Binding the Paenibacillus molybdopterin synthase sulfur carrier subunit

How can a binder cover exposed hydrophobic side chains while satisfying the charges beside them? This site on the molybdopterin synthase sulfur carrier subunit from Paenibacillus presents both, with nonpolar strand residues bordered by charged groups on a helix and a loop. Burying nonpolar surface is favorable, but taking water from a charge is costly unless a partner replaces it. The binder is an 88-residue minibinder that meets the site with two helices.

Target sequence: MKILLFAHLREEFGASSLSLDLGEITVTDLFEELEKRYANSSLHQVMVAVNEQFVNRDYLIQADDTVALLPPVSGG

Starting binder sequence: NSNGPFGPEIREVNKMKRGIREKQRDLTKDFLPFLARLKRRLKEAGLSPAKQLKIVKKAVRIYLQGRDKLDQEHDKLSRLEEELEAAQ

Predicted starting complex, target first:
């Protein structure tokens, strides 16, 4: 899967994008894997879009999906 | 080092970088309510679910492209900052 990183997340991960071979995975499990691989990253309030559609943390990501991670907005 | 011989220029670059992050925050704050209204209006208009999704994906794509363009400008300023630091 391709993961696009926005705003301060680029600095936290040291890249504008990541290419990961994780297979089929939920957003929740993806976040746990990213926090394990990238120390000090915080994804608690990050918004997620998969193939240009905002999704919740239960969403099942496919291996060839494009995932965009965006910083939270004040108030939610 | 913001206190070196190019300190004022480095501080101005950092001010411009912060301004770009503020624009990104404002773009998201404006886009999310717009998207919610758009989804509601498309359903009220009686469009098929497929047509509703197509329009929503296009709106999200335009938003993501706008965020990425601002990130690119922020990156350019970071490279300028690095050049100024290296010149000290």
């Amino acid at each position: 899967m391709k993961i696009l990183l926005f705003a301060h997340l680029r600095e936290e991960f040291g890249a504008s994008s990541l290419s990961l071979d994780l297979g089929e995975i939920t957003v929740t499990d993806l976040f746990e894997e990213l926090e394990k691989r990238y120390a000090n990253s915080s994804l608690h309030q990050v918004m997620v879009a998969v193939n240009e559609q905002f999704v919740n943390r239960d969403y099942l990501i496919q291996a060839d999906d494009t995932v965009a991670l965006l910083p939270p907005v004040s108030g939610g | 080092n913001s206190n070196g011989p190019f300190g004022p220029e480095i501080r101005e670059v950092n001010k411009m970088k912060r301004g770009i992050r503020e624009k990104q925050r404002d773009l998201t704050k404006d886009f999310l309510p717009f998207l919610a209204r758009l989804k509601r209006r498309l359903k009220e208009a009686g469009l098929s679910p497929a047509k509703q999704l197509k329009i929503v994906k296009k709106a999200v794509r335009i938003y993501l492209q706008g965020r990425d363009k601002l990130d690119q400008e922020h990156d350019k300023l970071s490279r300028l900052e690095e050049e100024l630091e290296a010149a000290q």

Every structure and binding effect described here comes from computational prediction, and none has been measured. Each mutant is made from, and compared with, the current lead, meaning the best design so far, which is initially the starting binder.

1. Q: Is predicted binding preserved, improved, or reduced following L53F? A: Greatly reduced. Leu53, on binder helix 2, only grazes the target's Gln53, yet phenylalanine here leaves no reliably modelled complex. The ring may be hard to accommodate, but so marginal a contact does not explain the loss.

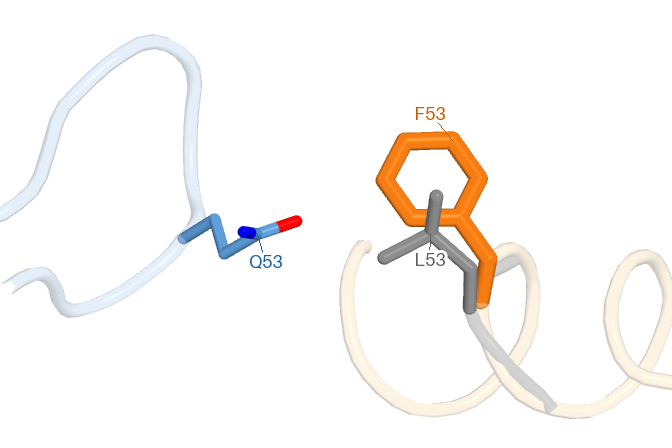
L53F overlaid on the lead's pose near target Gln53, with the old side chain gray, the new one orange and target residues blue. These views use one predicted model apiece and draw its polar contacts as dashes; the description keeps to bonds found in a majority of the models.

2. Q: What is the predicted effect of R67D on binding? A: Negative, and strongly so. Arg67 on helix 2 lies against the target's Phe6 and Leu70, and the mutant cannot be placed with confidence. Arginine's long side chain can cover nonpolar surface, whereas aspartate probably falls short and brings a poorly matched charge.

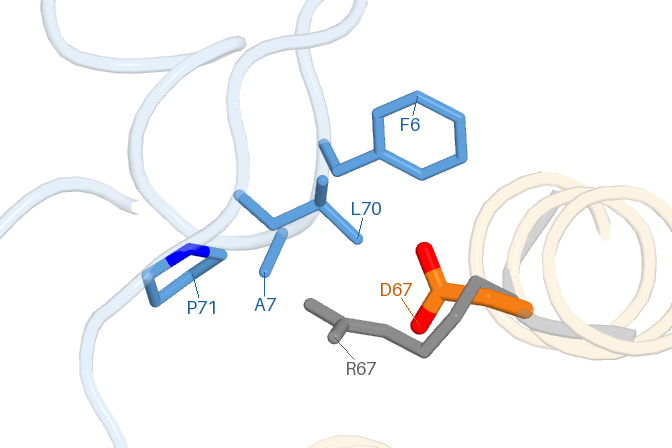
R67D overlaid on the lead's pose, with target Phe6, Ala7, Leu70 and Pro71.

3. Q: Would L64Y strengthen how the binder grips the target? A: No, the predicted grip is far weaker. Leu64 on helix 2 rests on the target's strand residues Ala68 and Leu70. Tyrosine yields no dependable binding arrangement, perhaps because its large ring and polar hydroxyl fit this hydrophobic patch badly.

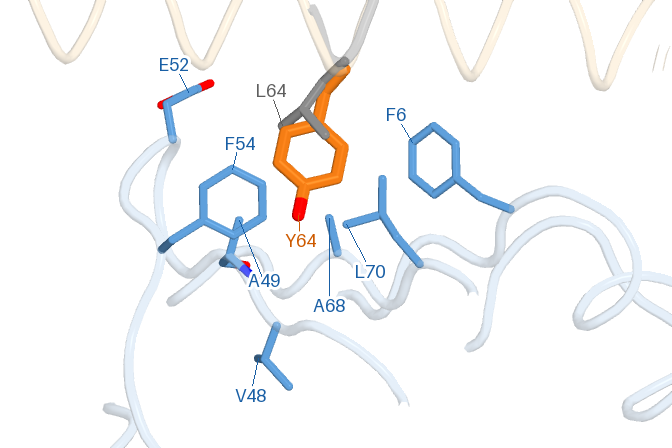
L64Y overlaid on the lead's pose, with target residues including Phe6, Ala68 and Leu70.

4. Q: Does V60H preserve, improve, or reduce binding? A: It sharply reduces predicted binding. Val60 on helix 2 nestles against the target's Glu52 and Phe54, and with histidine the binder's placement becomes uncertain. A larger, more polar ring plausibly disrupts a fit suited to compact valine.

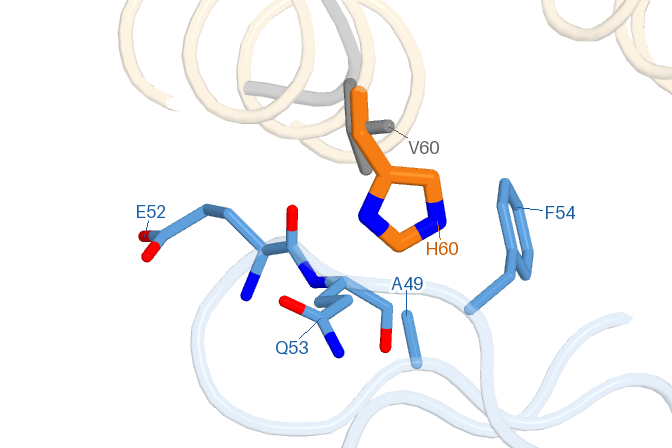
V60H overlaid on the lead's pose, with target Ala49, Glu52, Gln53 and Phe54.

5. Q: What effect is R67P expected to have on binding? A: Negative, by a wide margin. No convincing complex remains once Arg67 stops covering the target's Phe6 and Leu70. Proline can distort a helix, but it also lacks reach, as aspartate does, which may account for both results.

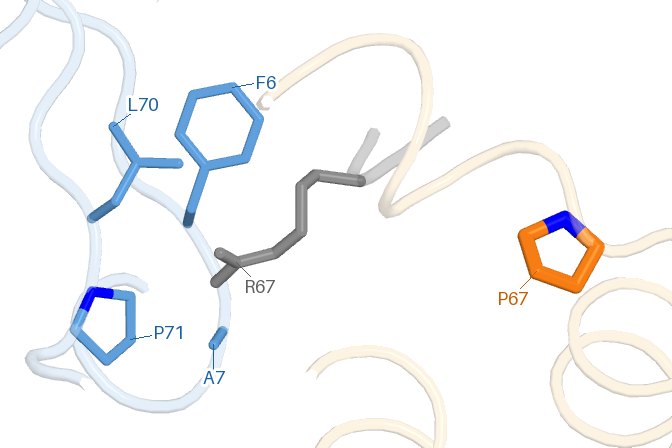
R67P overlaid on the lead's pose, with target Phe6, Ala7, Leu70 and Pro71.

6. Q: Would D71T tighten the binder's hold? A: No, the modelled hold is much weaker. Asp71 on helix 2 contacts the target's Phe6, hydrogen-bonds to its Ala7 backbone, and both touches and forms a salt bridge with its Arg10. Threonine gives no trustworthy complex, probably because a neutral hydroxyl cannot do all the work of a carboxylate.

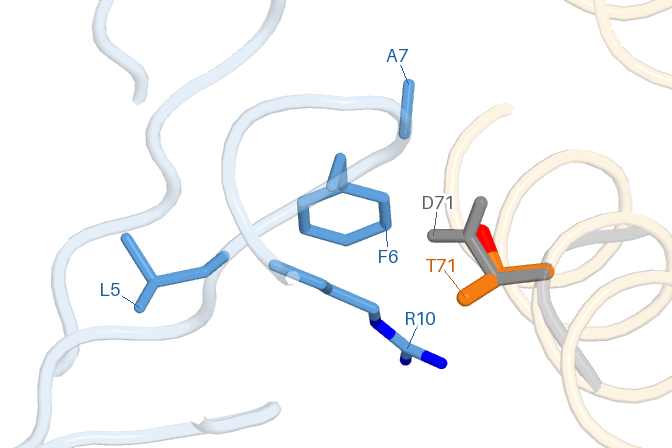
D71T overlaid on the lead's pose, with target Leu5, Phe6, Ala7 and Arg10.

7. Q: Is computed binding preserved, improved, or reduced following D71W? A: Reduced. Tryptophan keeps a hydrogen bond to the target's Ala7 backbone and lies against Ala7, His8, Arg10 and Glu11, but gives up the salt bridge and the Phe6 contact. Binder Asp68 now touches target Phe6 in place of binder Arg67, while the binder's Arg21 and Lys29 lose their links to target Glu11 and Val73. The added surface apparently cannot repay these losses.

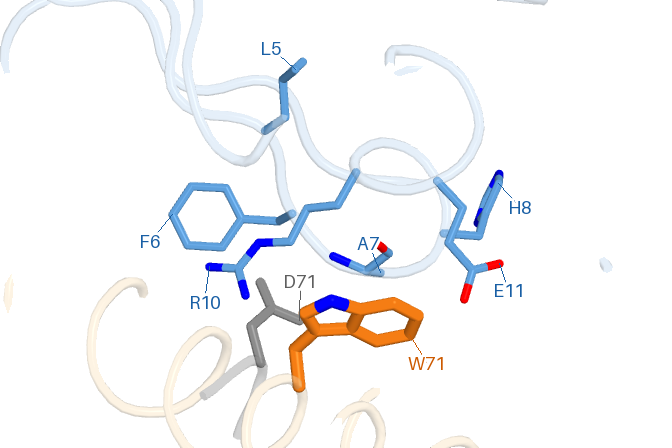
D71W with target residues including Ala7, His8, Arg10 and Glu11.

8. Q: What is the predicted effect of L64A on binding? A: Strongly negative. The mutant has no well-defined position on the target, and alanine is probably too short to reach the target's Ala68 and Leu70 as leucine does. Together with tyrosine, this suggests that position 64 is sensitive to size in both directions.

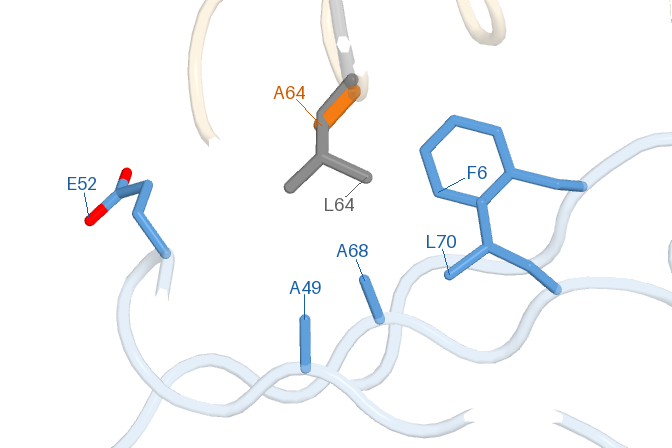
L64A overlaid on the lead's pose, with target residues including Ala68 and Leu70.

9. Q: Would D71I strengthen the grip? A: No, it greatly weakens the predicted grip, leaving no reliable complex. Isoleucine's side chain can neither pair with the target's Arg10 nor hydrogen-bond to its Ala7 backbone, so hydrophobic bulk seems a poor exchange for aspartate.

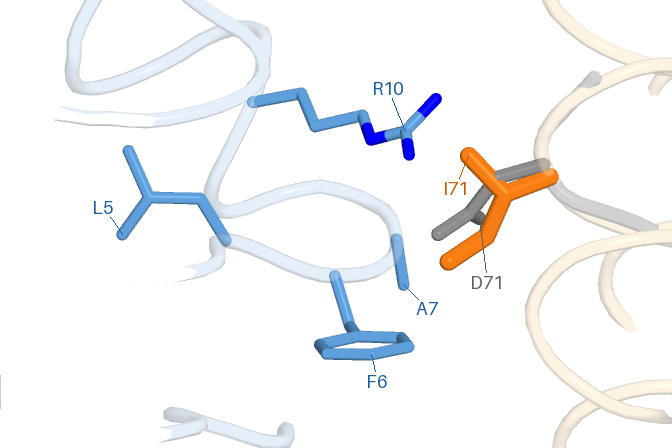
D71I overlaid on the lead's pose, with target Leu5, Phe6, Ala7 and Arg10.

10. Q: After L32G, is modelled binding preserved, improved, or reduced? A: Severely reduced. Leu32 on helix 1 covers the target's Met47 and Val73, and the glycine mutant cannot be positioned reliably. Glycine removes that hydrophobic side chain and may also loosen the helix.

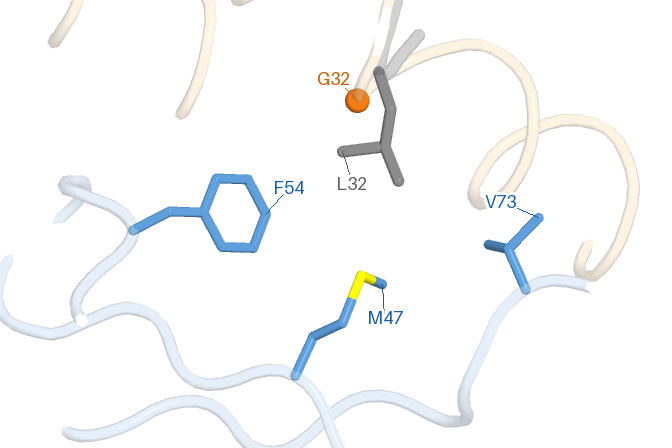
L32G overlaid on the lead's pose, with target Met47, Phe54 and Val73.

11. Q: How does D71R affect predicted binding? A: Negatively, and the loss is large. The binder's placement is uncertain, and reversing the charge likely turns attraction to the target's Arg10 into repulsion. All four replacements for Asp71 remove its negative charge and all do worse, so the starting binder remains the current lead.

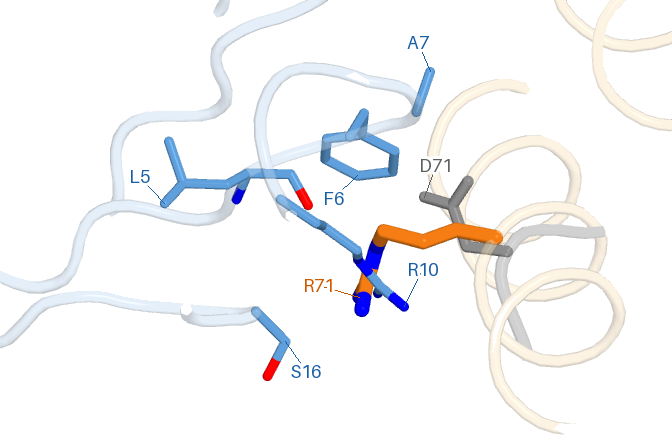
D71R overlaid on the lead's pose, with target residues including Phe6, Ala7 and Arg10.

12. Q: Would E22G strengthen how the binder grips the target? A: Yes, predicted binding is far stronger, and this mutant becomes the current lead. Neither glutamate nor glycine at this helix 1 position makes a steady target contact. The gains appear on helix 2, where Lys57 reaches target Gln53, Arg61 forms a salt bridge with target Glu52, and Leu64 meets target Phe6. Added flexibility or the removed charge may let the helices settle differently, though the contacts do not show how.

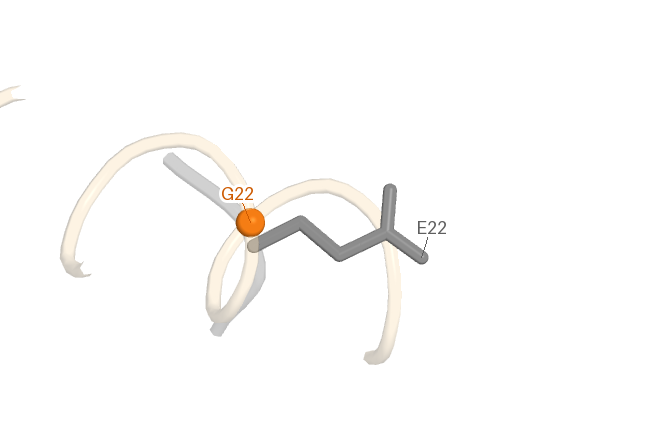
E22G, with no target residue near enough to be drawn.

13. Q: Is predicted binding preserved, improved, or reduced following L35H? A: Improved, so L35H joins E22G in the current lead. Histidine on helix 1 touches the target's Phe54, as leucine does, and the binder's Phe31 and Leu32 now contact that ring too. The flat imidazole may allow these neighbors to gather more closely around it.

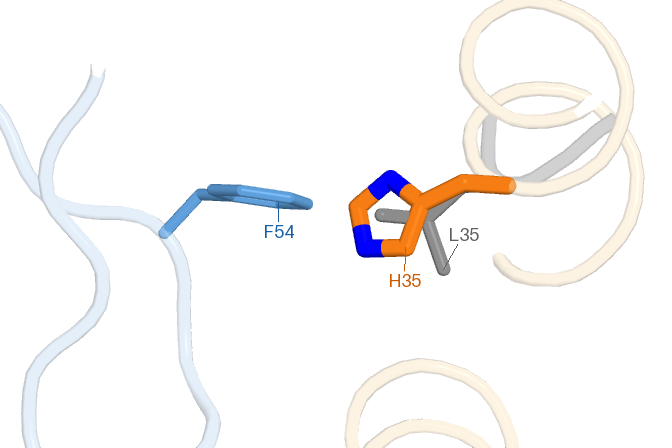
L35H with target Phe54.

14. Q: What is the computed effect of R21P on binding? A: Negative. In the current lead, Arg21 on helix 1 rests on the target's Ala7, whereas proline merely brushes its Val73. Binder Arg67 gains a hydrogen bond to the target's Pro71 backbone, and binder Asp71 loses touch with target Phe6. Lost reach and helix strain probably outweigh the new bond.

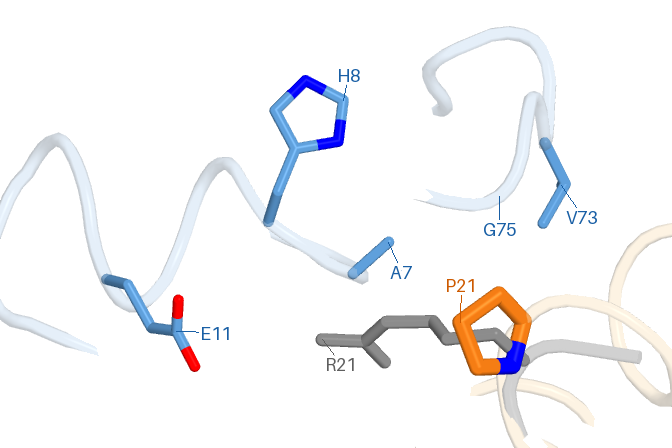
R21P with target residues including Ala7, Glu11 and Val73.

15. Q: Would L64F tighten the binder's hold? A: No, it weakens the predicted hold. Phenylalanine keeps leucine's contacts with the target's Phe6, Ala68 and Leu70 and adds Ala49 and Glu52. However, binder Phe31 parts from target Phe54, and binder Asp71 from target Phe6. The ring may nudge the rest of the interface out of place, so touching more residues need not help.

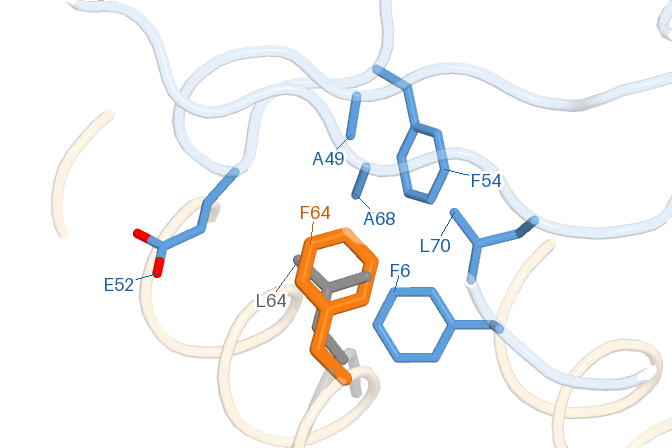
L64F with target Phe6, Ala49, Glu52, Phe54, Ala68 and Leu70.

16. Q: Does R25H preserve, improve, or reduce binding? A: Predicted binding is roughly preserved, and the current lead keeps Arg25. Both side chains at this helix 1 position lie against the target's Val73, which may be all that is needed here. Histidine's extra contact with target Ser74 brings no clear benefit.

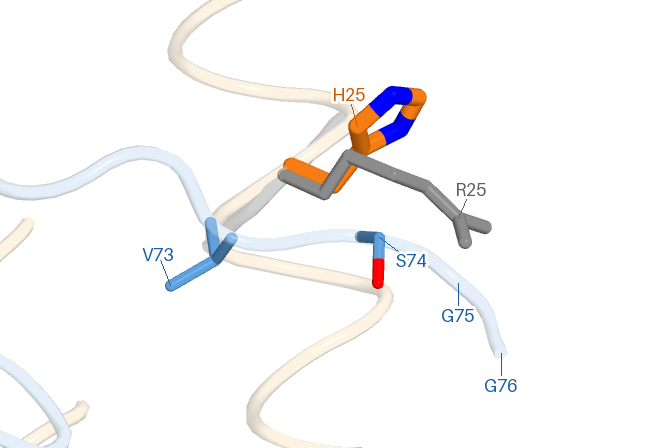
R25H with target Val73, Ser74, Gly75 and Gly76.

17. Q: What effect is D26I expected to have on binding? A: Neutral, and the substitution is not carried forward. Neither aspartate nor isoleucine at this helix 1 position engages the target steadily, which probably explains why such different side chains fare alike.

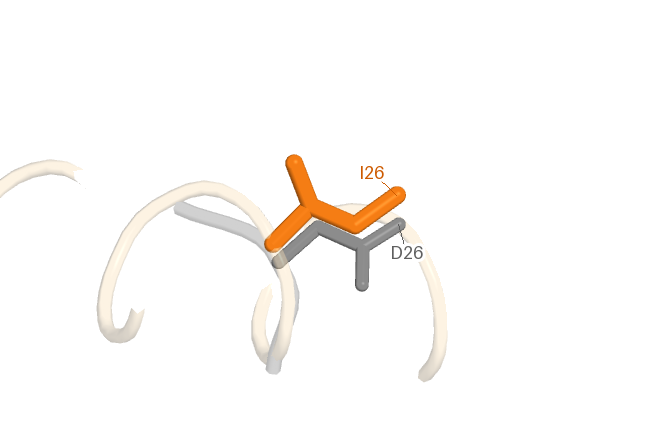
D26I, with no target residue near enough to be drawn.

18. Q: Would K57H strengthen the grip? A: No, the modelled grip weakens. Lys57 on helix 2 lies along the target's Glu52 and Gln53, while histidine only skims these and Asn51. Binder Leu53 and Tyr63 lose target Gln53 and Leu70 respectively, although binder Leu64 gains target Glu52. Lysine's long, flexible chain seems to follow this loop better than a short ring.

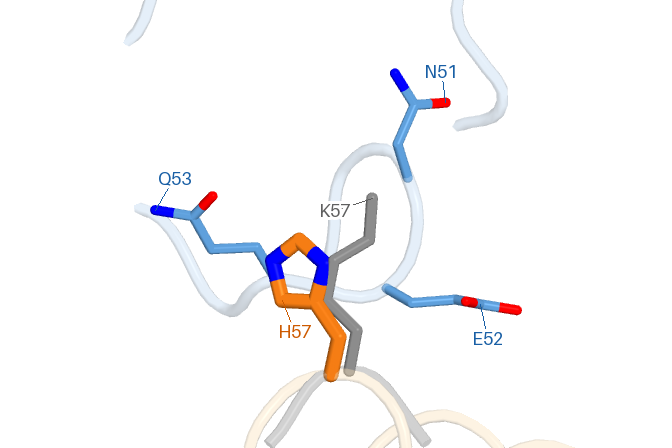
K57H with target Asn51, Glu52 and Gln53.

19. Q: Is predicted binding preserved, improved, or reduced following D75Y? A: Roughly preserved, and the current lead is unchanged. Asp75 on helix 2 forms a salt bridge with the target's Arg10, whereas tyrosine makes no lasting contact, and binder Asp71 also slips off target Phe6. The bridge may be dispensable because the binder's Asp68 and Asp71 still pair with the same arginine.

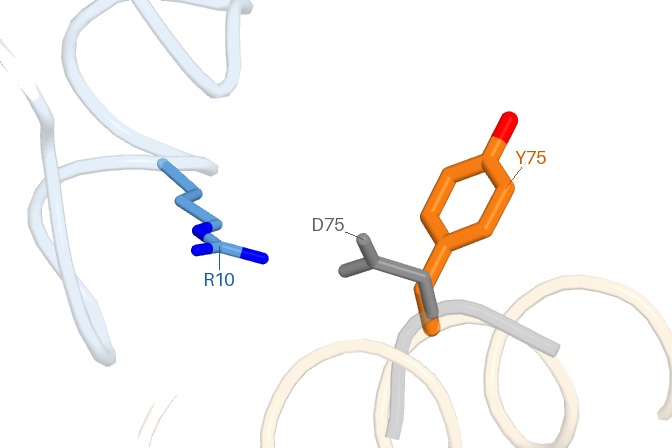
D75Y with target Arg10.

The best design overall carries E22G and L35H. It is predicted to bind far better than the starting binder, through a confidently modelled interface.

Final binder sequence: NSNGPFGPEIREVNKMKRGIRGKQRDLTKDFLPFHARLKRRLKEAGLSPAKQLKIVKKAVRIYLQGRDKLDQEHDKLSRLEEELEAAQ

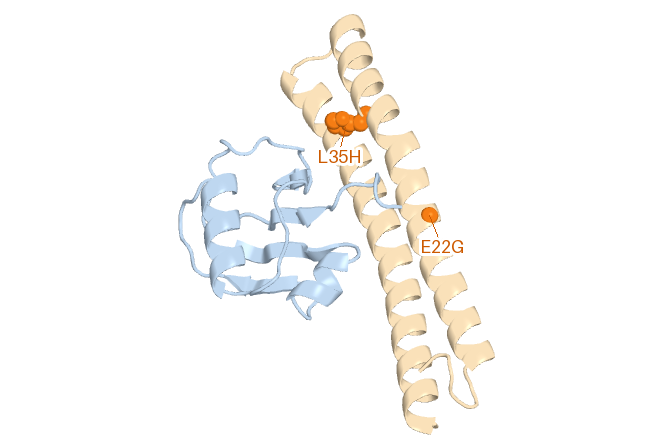
The whole final complex, with the target pale blue, the binder pale orange, and the substituted residues Gly22 and His35 as orange spheres.

What does this target want from a binder? The predictions favor well-fitted cover over its hydrophobic surface: binder Leu32 on target Met47 and Phe54, compact Val60 on target Phe54, Leu64 on target Phe6, Ala68 and Leu70, and long Arg67 across target Phe6 and Leu70. They prefer histidine to leucine at binder position 35, where it joins Phe31 and Tyr63 around the target's Phe54. Away from direct contact, they favor glycine over glutamate at binder position 22.

At the charged borders, the predictions favor binder Asp71, which engages both the target's Arg10 and its Ala7 backbone, and the long, positive Lys57 beside target Glu52 and Gln53. Binder Arg61 and Asp68 add salt bridges whose importance is untested, while positions 25, 26 and 75 each tolerate the one substitution tried. The changes to avoid, by these predictions, are removing the carboxylate at binder position 71, shortening the side chains at 32, 64 or 67, placing proline at 21 or 67, and introducing the rings tried at 53, 57, 60 and 64.